# Reading a nanobody interface with a DUF1844 protein

The starting design is a 112-residue nanobody (VHH) that sits across two helices and a loop of its target, a DUF1844 domain-containing protein from Acidobacteriota.

Target sequence: MNPAVPEASLTALMHLLAEQALMALGVPHPMMKDAPPANPAVARFYVDLLEVLKAKTEGARGAEESRQLEDLLYGLRMRVMDLKPAAGVPVDPKP

Starting nanobody: EVQLVESGGGLVQAGGSLRLSCVASGIDIRYDIMAWYRQPPGNERDWVATIFPEIISYADSVKGRFTVSRDNAKNTLYLQMNSLEPEDTATYYCWDDPSDIWGQGTLVTVSS

Here is the predicted structure of the unmutated complex.
Amino acid sequence: MNPAVPEASLTALMHLLAEQALMALGVPHPMMKDAPPANPAVARFYVDLLEVLKAKTEGARGAEESRQLEDLLYGLRMRVMDLKPAAGVPVDPKP
Amino acid sequence: EVQLVESGGGLVQAGGSLRLSCVASGIDIRYDIMAWYRQPPGNERDWVATIFPEIISYADSVKGRFTVSRDNAKNTLYLQMNSLEPEDTATYYCWDDPSDIWGQGTLVTVSS
């Protein structure tokens, strides 16, 4: 049975940083009553922190840790690339 | 063509369970931020849960009752809904980022 508190690990650290990036991208999170507007500078900062972590841990990561980090960065880079100054553009499509 | 297609909705008694599916085509969802939202009749669309590779977050109202998972081989996102309440009645939508594509929705009706 896994413990109620996750083990401290590189994966746990990567997830904490990615969660901060997600919140800065405006992704809803239970710690925030209302999703704030996306903040590109803050989102980029957390992506940059993950890039630093990647660089500083080069050669010291297991294969699974490396895969997880690459998956997170790939998705976050794609989302951050779309954070253009889009004020005034309708972003409310209806199903 | 990029599409998300939800299925698995229906009529269920309170306390029951349903599993919703969201099948993606035209994109590979493995690395995307994906989410479930729901729109109760006559109300605004509410966030339910988000998944980003293996990071999952839930709205407080569903935590402990709903579970999100992703099957990368089938390019499918799932929402397992247990202990359903009448307040869970809504049309459920999946959403993909960065494509900003929504499915057409699947109706869940929970009767008391």

Numbering runs sequentially along each chain and follows no antibody scheme. All structures and binding changes here are computational predictions, with nothing measured.

In CDR2, the binder's F52 rests against target L22, L72, G75 and L76. Its neighbours P53 and I55 touch target D71 and L72, and H15 and E19, respectively, while binder E54 faces target E64, R67 and Q68. In CDR1, Y31 lies on target D71 and Y74, and I33 on target L22, V27 and R79. Framework residues include W47, which covers the target loop from P28 to P30, and D97 in CDR3 forms a salt bridge with target R79.

Substitutions are always in the binder. Each trial is built on and compared with the reference, the best design so far.

## CDR2 and the flanking loops

Q: Trial 1 adds a hydroxyl group with F52Y. What follows?

A: The variant is predicted to bind worse. F52 lies among target L22, L72, G75 and L76, whereas the tyrosine variant has no reliable pose. A hydroxyl may lack both room and a hydrogen-bond partner in such nonpolar surroundings.

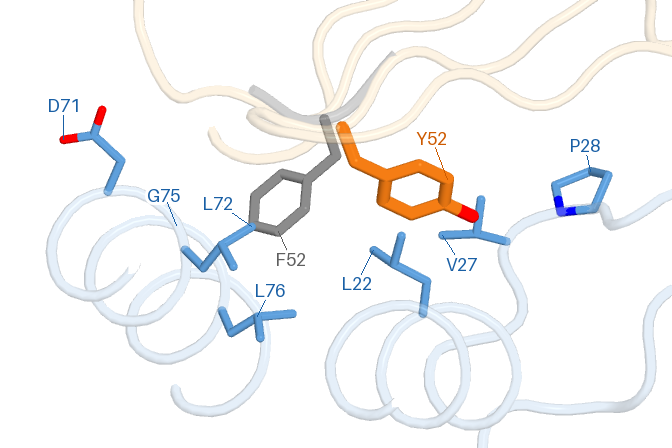
F52Y laid onto the reference pose near target L22, L72 and L76, with the old side chain gray, the new one orange and target residues blue. Here and below, any dashes link polar atoms that lie close in one sampled model; the description keeps to bonds found in a majority of the models.

Q: How do I55M and S57G fare together in trial 2?

A: They underperform in silico. Binder I55 touches target H15 and E19, S57 grazes target H29 and P30, and the variant cannot be placed with confidence. Methionine and glycine both add flexibility, which could be costly, but their effects cannot be separated.

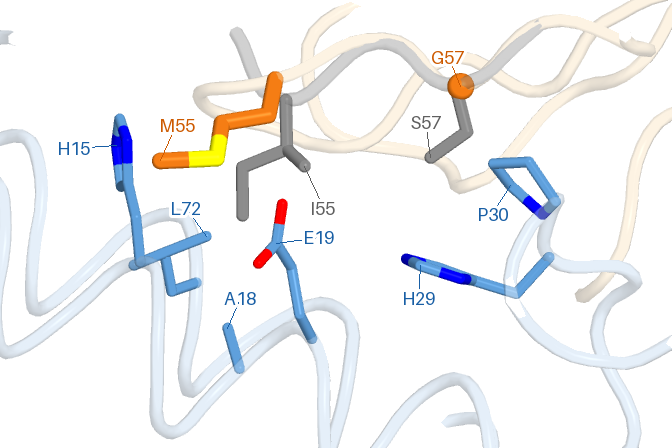
I55M and S57G laid onto the reference pose, with target H15, E19, H29 and P30.

Q: What does D28T do in trial 3?

A: Predicted binding is about unchanged, and the reference stays. Neither aspartate nor threonine at this CDR1 position keeps a steady hold on the target. Elsewhere, binder S57 settles against target P30 without evident benefit.

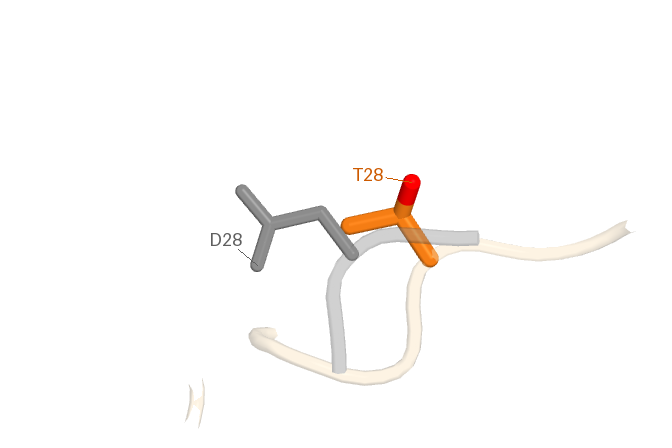
D28T, with no target residue close enough to be drawn.

Q: Trial 4 pairs I55V with D97S. How does it compare?

A: The modelled interaction gets weaker, and no trustworthy pose emerges. Valine shortens the side chain that meets target H15 and E19, and serine cannot replace the salt bridge from binder D97 to target R79. Either change could be responsible.

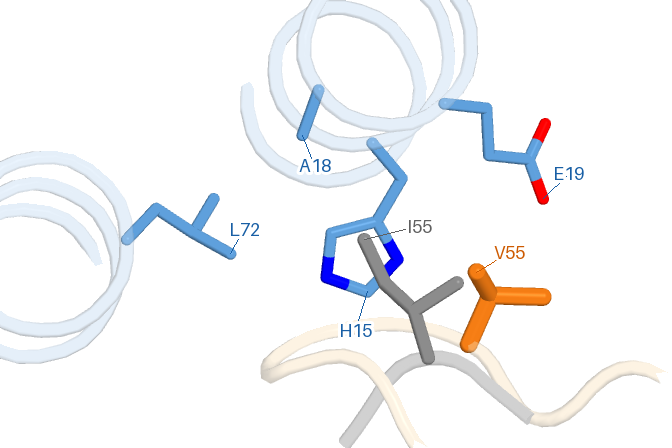
I55V laid onto the reference pose, with target H15, A18, E19 and L72.

## Positions 54 and 57, on either side of I55

Q: What happens with E54Y in trial 5?

A: It outperforms the reference by a wide margin in silico. The glutamate has a salt bridge to target R67 and a hydrogen bond to Q68, but sits near the like charge of target E64. Tyrosine lies against target H15, Q68, D71 and L72 and hydrogen-bonds to R67 and D71. Binder I55 also gains target A18 and L22, and S57 gains target P30. Added packing and relief of repulsion probably both help. E54Y is carried forward.

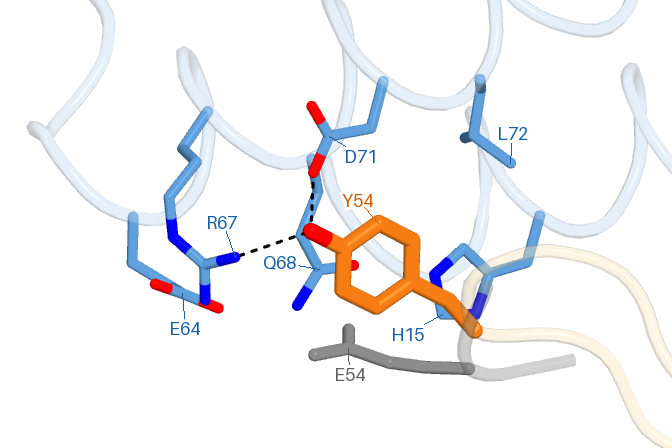
E54Y with target H15, E64, R67, Q68, D71 and L72.

Q: Trial 6 introduces S57F. What is the result?

A: Predicted binding is much worse. The small serine rests on target P30, and with phenylalanine the complex has no dependable pose. Crowding is conceivable, but there are no reliable contacts to show it.

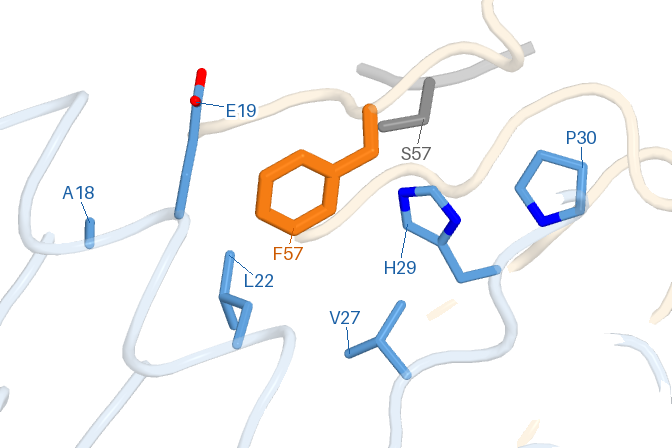
S57F with target E19, L22, H29 and P30.

Q: And when trial 7 combines D28T with S57F?

A: The pair is predicted to bind better, and both substitutions enter the reference. Where serine reaches only target P30, F57 spans target E19, L22, H29 and P30, joining helix to loop. Binder T50 gains a hydrogen bond to the backbone of target P28, and I33 packs against target R79. T28 still has no steady partner, so the contacts do not explain why the ring is accommodated only once D28T is present.

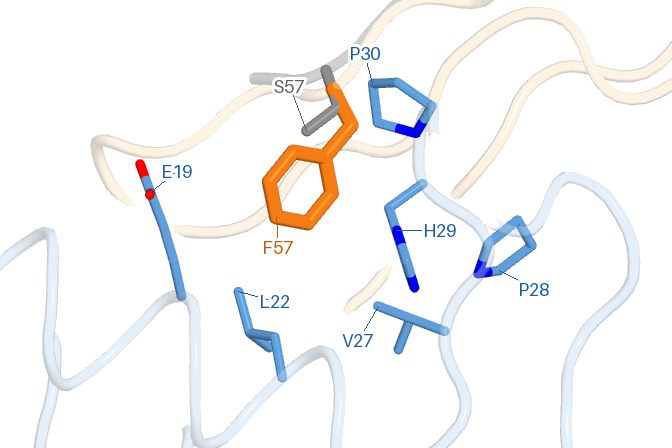
S57F with target E19, L22, P28, H29 and P30.

Q: Trial 8 restores glutamate with Y54E. How does that go?

A: The modelled interaction gets much weaker. The ring's packing on target H15, Q68, D71 and L72 goes, as does its hydrogen bond to D71. Glutamate again bonds to target R67 and Q68 while lying close to E64. Binder R30 gains a salt bridge to target D71, though it also nears the positive target R67. In this setting, the polar pairings seem a poor exchange for the ring.

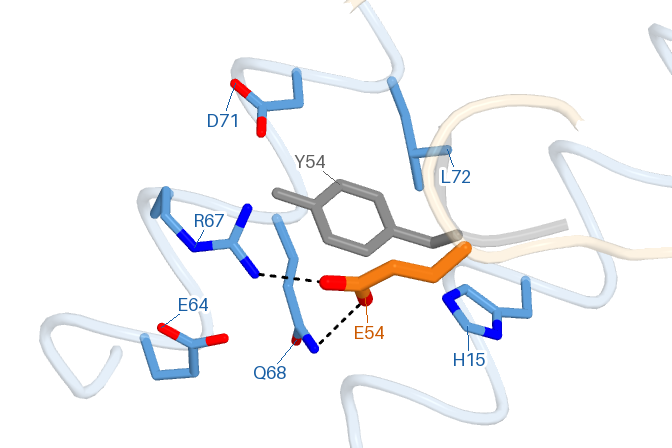
Y54E with target H15, E64, R67, Q68 and D71.

Q: What if Y31N accompanies Y54E, as in trial 9?

A: This variant underperforms in silico, though less severely than Y54E alone. Binder Y31 lies on target D71 and Y74; asparagine keeps the Y74 contact and hydrogen-bonds to both the side chain and backbone of D71. Those bonds may offset part of the lost Y54 packing. Binder E54 still pairs with target R67 beside the repulsive E64.

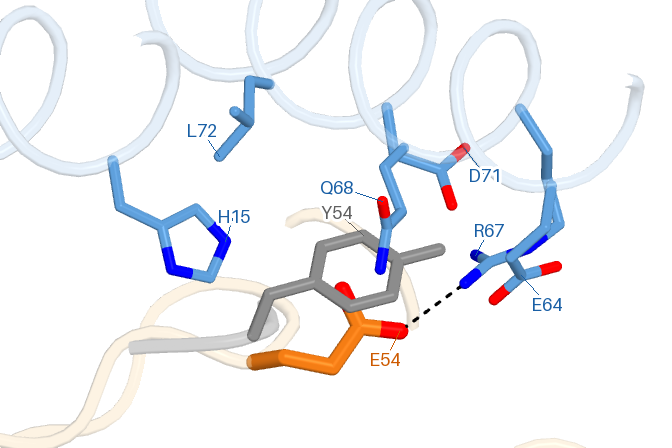
Y54E with target E64, R67, D71 and L72.

## The surface around target L22 and L72

Q: Trial 10 makes Y31F, I33A, I55Q and F57R. What comes of it?

A: The design is predicted to bind far worse, and its placement is uncertain. Binder I33, I55 and F57 all touch target L22, and they become small, polar and charged, respectively. Stripping that hydrophobic cover is a plausible cause, though Y31F also changes the ring beside target D71 and Y74.

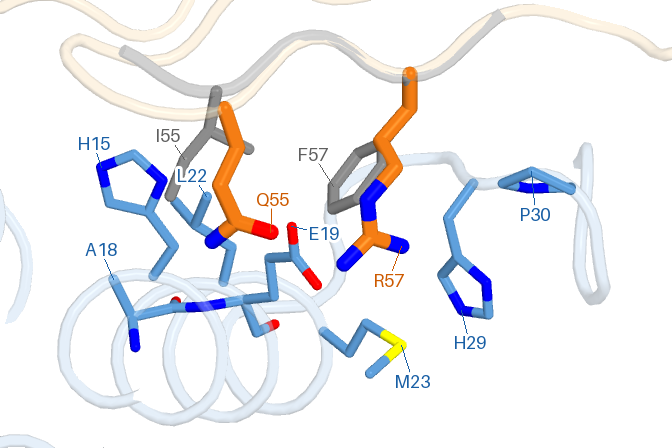
I55Q and F57R laid onto the reference pose, with target E19, L22, H29 and P30.

Q: Where do Y54E and I55V leave the design in trial 11?

A: Far behind the reference in silico. Glutamate gives up the tyrosine's packing and sits near target E64, with a hydrogen bond to Q68 but no salt bridge. Valine keeps isoleucine's contacts with target E19 and L22 and trades A18 for H15. Y54E alone gives a large drop too, so valine need not be the cause.

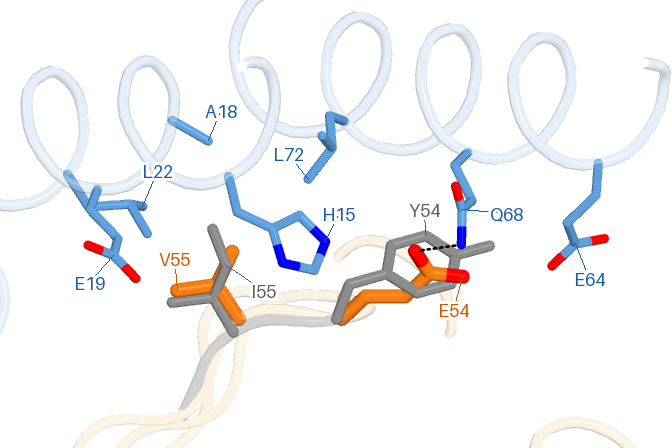
Y54E and I55V with target H15, E19, L22, E64 and Q68.

Q: How does trial 12 fare with I33V, F52L, Y54K and F57V?

A: Its modelled interaction is much weaker, with no convincing pose. The binder's aromatic rings over target L22 and L72 give way to smaller aliphatic groups or lysine, and position 33 shrinks as well. Lost packing is a likely explanation, but no substitution is isolated.

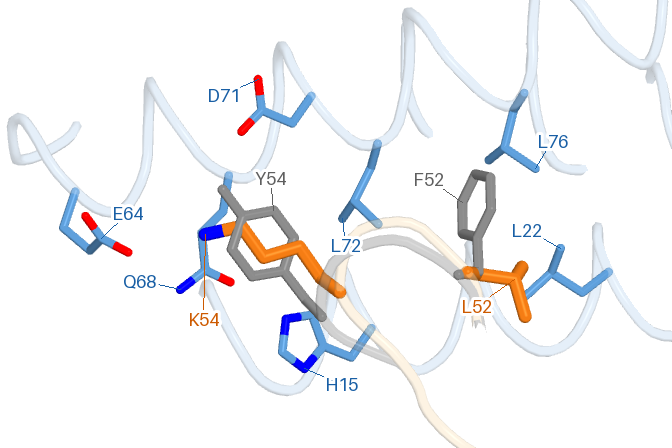
Y54K and F52L laid onto the reference pose, with target H15, L22, E64, L72 and L76.

Q: Trial 13 tries P53M and F57K. What is the outcome?

A: It underperforms badly in silico, and the binder's position is unresolved. P53 only brushes target L72, but replacing proline frees the CDR2 backbone. Lysine puts a flexible, charged chain where F57 covers target L22 and P30. Either could unsettle the fit.

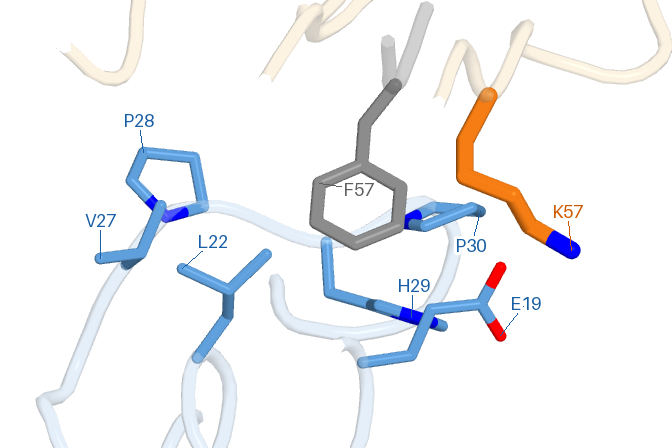
F57K with target E19, L22, H29 and P30.

## From target D71 to the CDR3 edge

Q: What do Y31N, P53H, Y54E and P98L do together in trial 14?

A: The modelled interaction gets stronger, and all four are carried forward. Where proline grazes target L72, H53 packs against D71 and L72 and hydrogen-bonds to the D71 backbone. L98 reaches target D82, which proline does not hold. N31 keeps only target Y74, and E54 merely skims target H15, no longer close to E64. Binder W47, I55 and W95 gain target M32, H15 and P28, respectively.

The difference from trial 9 is P53H plus P98L, so these share credit for the reversal. Histidine may take over some of the work of Y54.

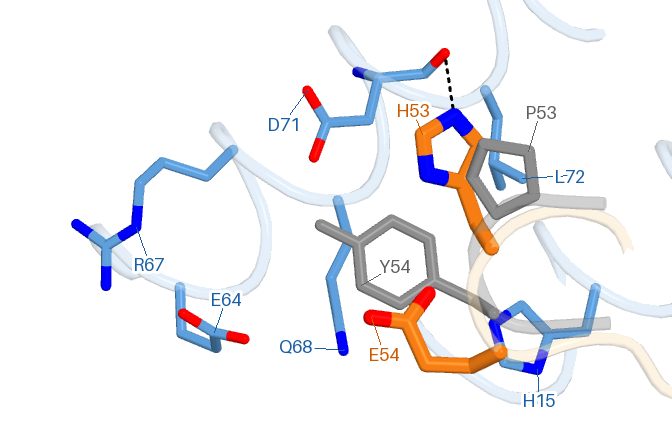
Y54E and P53H with target H15, Q68, D71 and L72.

Q: Trial 15 brings R30S, H53N, F57R and L98P. How does it compare?

A: Binding is predicted to be much worse. The pose shifts, S30 lacks arginine's salt bridge to target D71, and N53 retains only target L72. R57 meets target M23 instead of the surface that F57 covers, and P98 loses target D82. Binder N31 moves from target Y74 to D71, and W95 leaves target P28. The losses are too widespread to assign to one substitution.

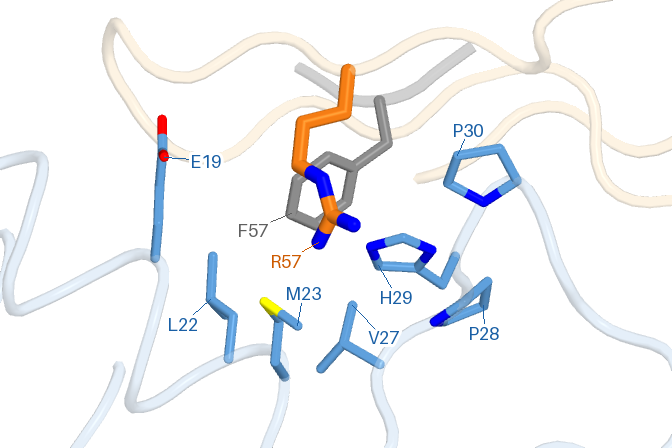
F57R with target E19, L22, M23, H29 and P30.

Q: What about I33L, T50V, F57G and Y58R in trial 16?

A: They underperform heavily in silico, leaving no credible pose. Valine lacks the hydroxyl with which T50 can bond to the target P28 backbone, and glycine removes the F57 ring. Leucine reshapes the contact with target L22, V27 and R79, while arginine adds charge near target P30. Any of these may contribute.

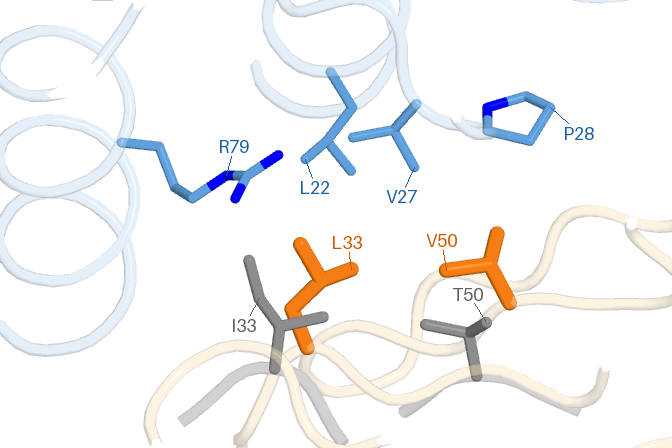
I33L and T50V with target L22, V27, P28 and R79.

Q: Trial 17 makes H53W and L98V. What happens?

A: The modelled interaction weakens sharply. Tryptophan touches target M14, H15, Q68 and L72 but gives up histidine's packing and backbone hydrogen bond at D71. The shorter V98 scarcely reaches target D82. Binder W95 loses target P28, while E54 gains a hydrogen bond to target Q68. The larger ring's contacts apparently do not repay the combined losses.

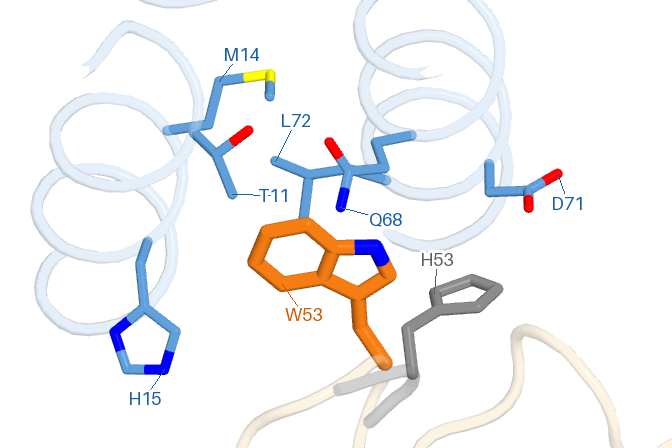
H53W with target M14, H15, Q68, D71 and L72.

Q: How do I33V, F52Y, I55F and D97E perform in trial 18?

A: The variant is predicted to bind far worse, with no well-defined pose. F52Y is already unfavorable alone in trial 1. The other changes resize binder I33 and I55 beside target L22 and lengthen D97, which forms salt bridges with target R79 and K84. Even chemically similar replacements may disturb a close fit.

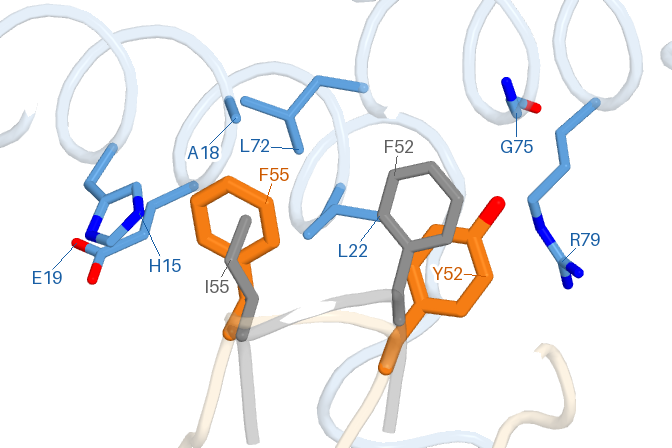
F52Y and I55F with target H15, E19, L22, L72 and R79.

## What the predictions favor

The best design overall comes from trial 14. It has a confidently modelled interface and is predicted to bind far better than the start. It carries D28T, Y31N, P53H, S57F and P98L, with position 54 back at glutamate.

Final nanobody: EVQLVESGGGLVQAGGSLRLSCVASGITIRNDIMAWYRQPPGNERDWVATIFHEIIFYADSVKGRFTVSRDNAKNTLYLQMNSLEPEDTATYYCWDDLSDIWGQGTLVTVSS

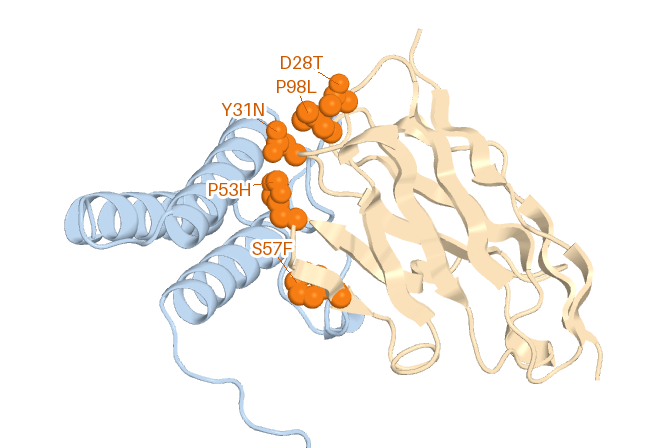
The whole final complex, with the target pale blue, the binder pale orange and side chains that differ from the start as orange spheres.

The predictions favor hydrophobic cover around target L22 from binder I33, F52, I55 and F57, with F57 succeeding only alongside T28. Binder W47, W95 and the hydrogen-bonding T50 hold the target's P28–P30 loop.

Near target D71 and L72, they favor a ring that both packs and hydrogen-bonds: Y54, or H53 in combination with N31, E54 and L98. At the edges, binder R30 pairs with target D71, D97 pairs with target R79 and K84, and L98 rests on target D82, although none of these is tested alone.

The predictions argue against tyrosine at binder position 52 and against removing Y54 without compensation nearby. With less certainty, since these changes come in groups, they also disfavor tryptophan at 53, small or charged replacements for F57, and shrinking or making polar the side chains that cover target L22.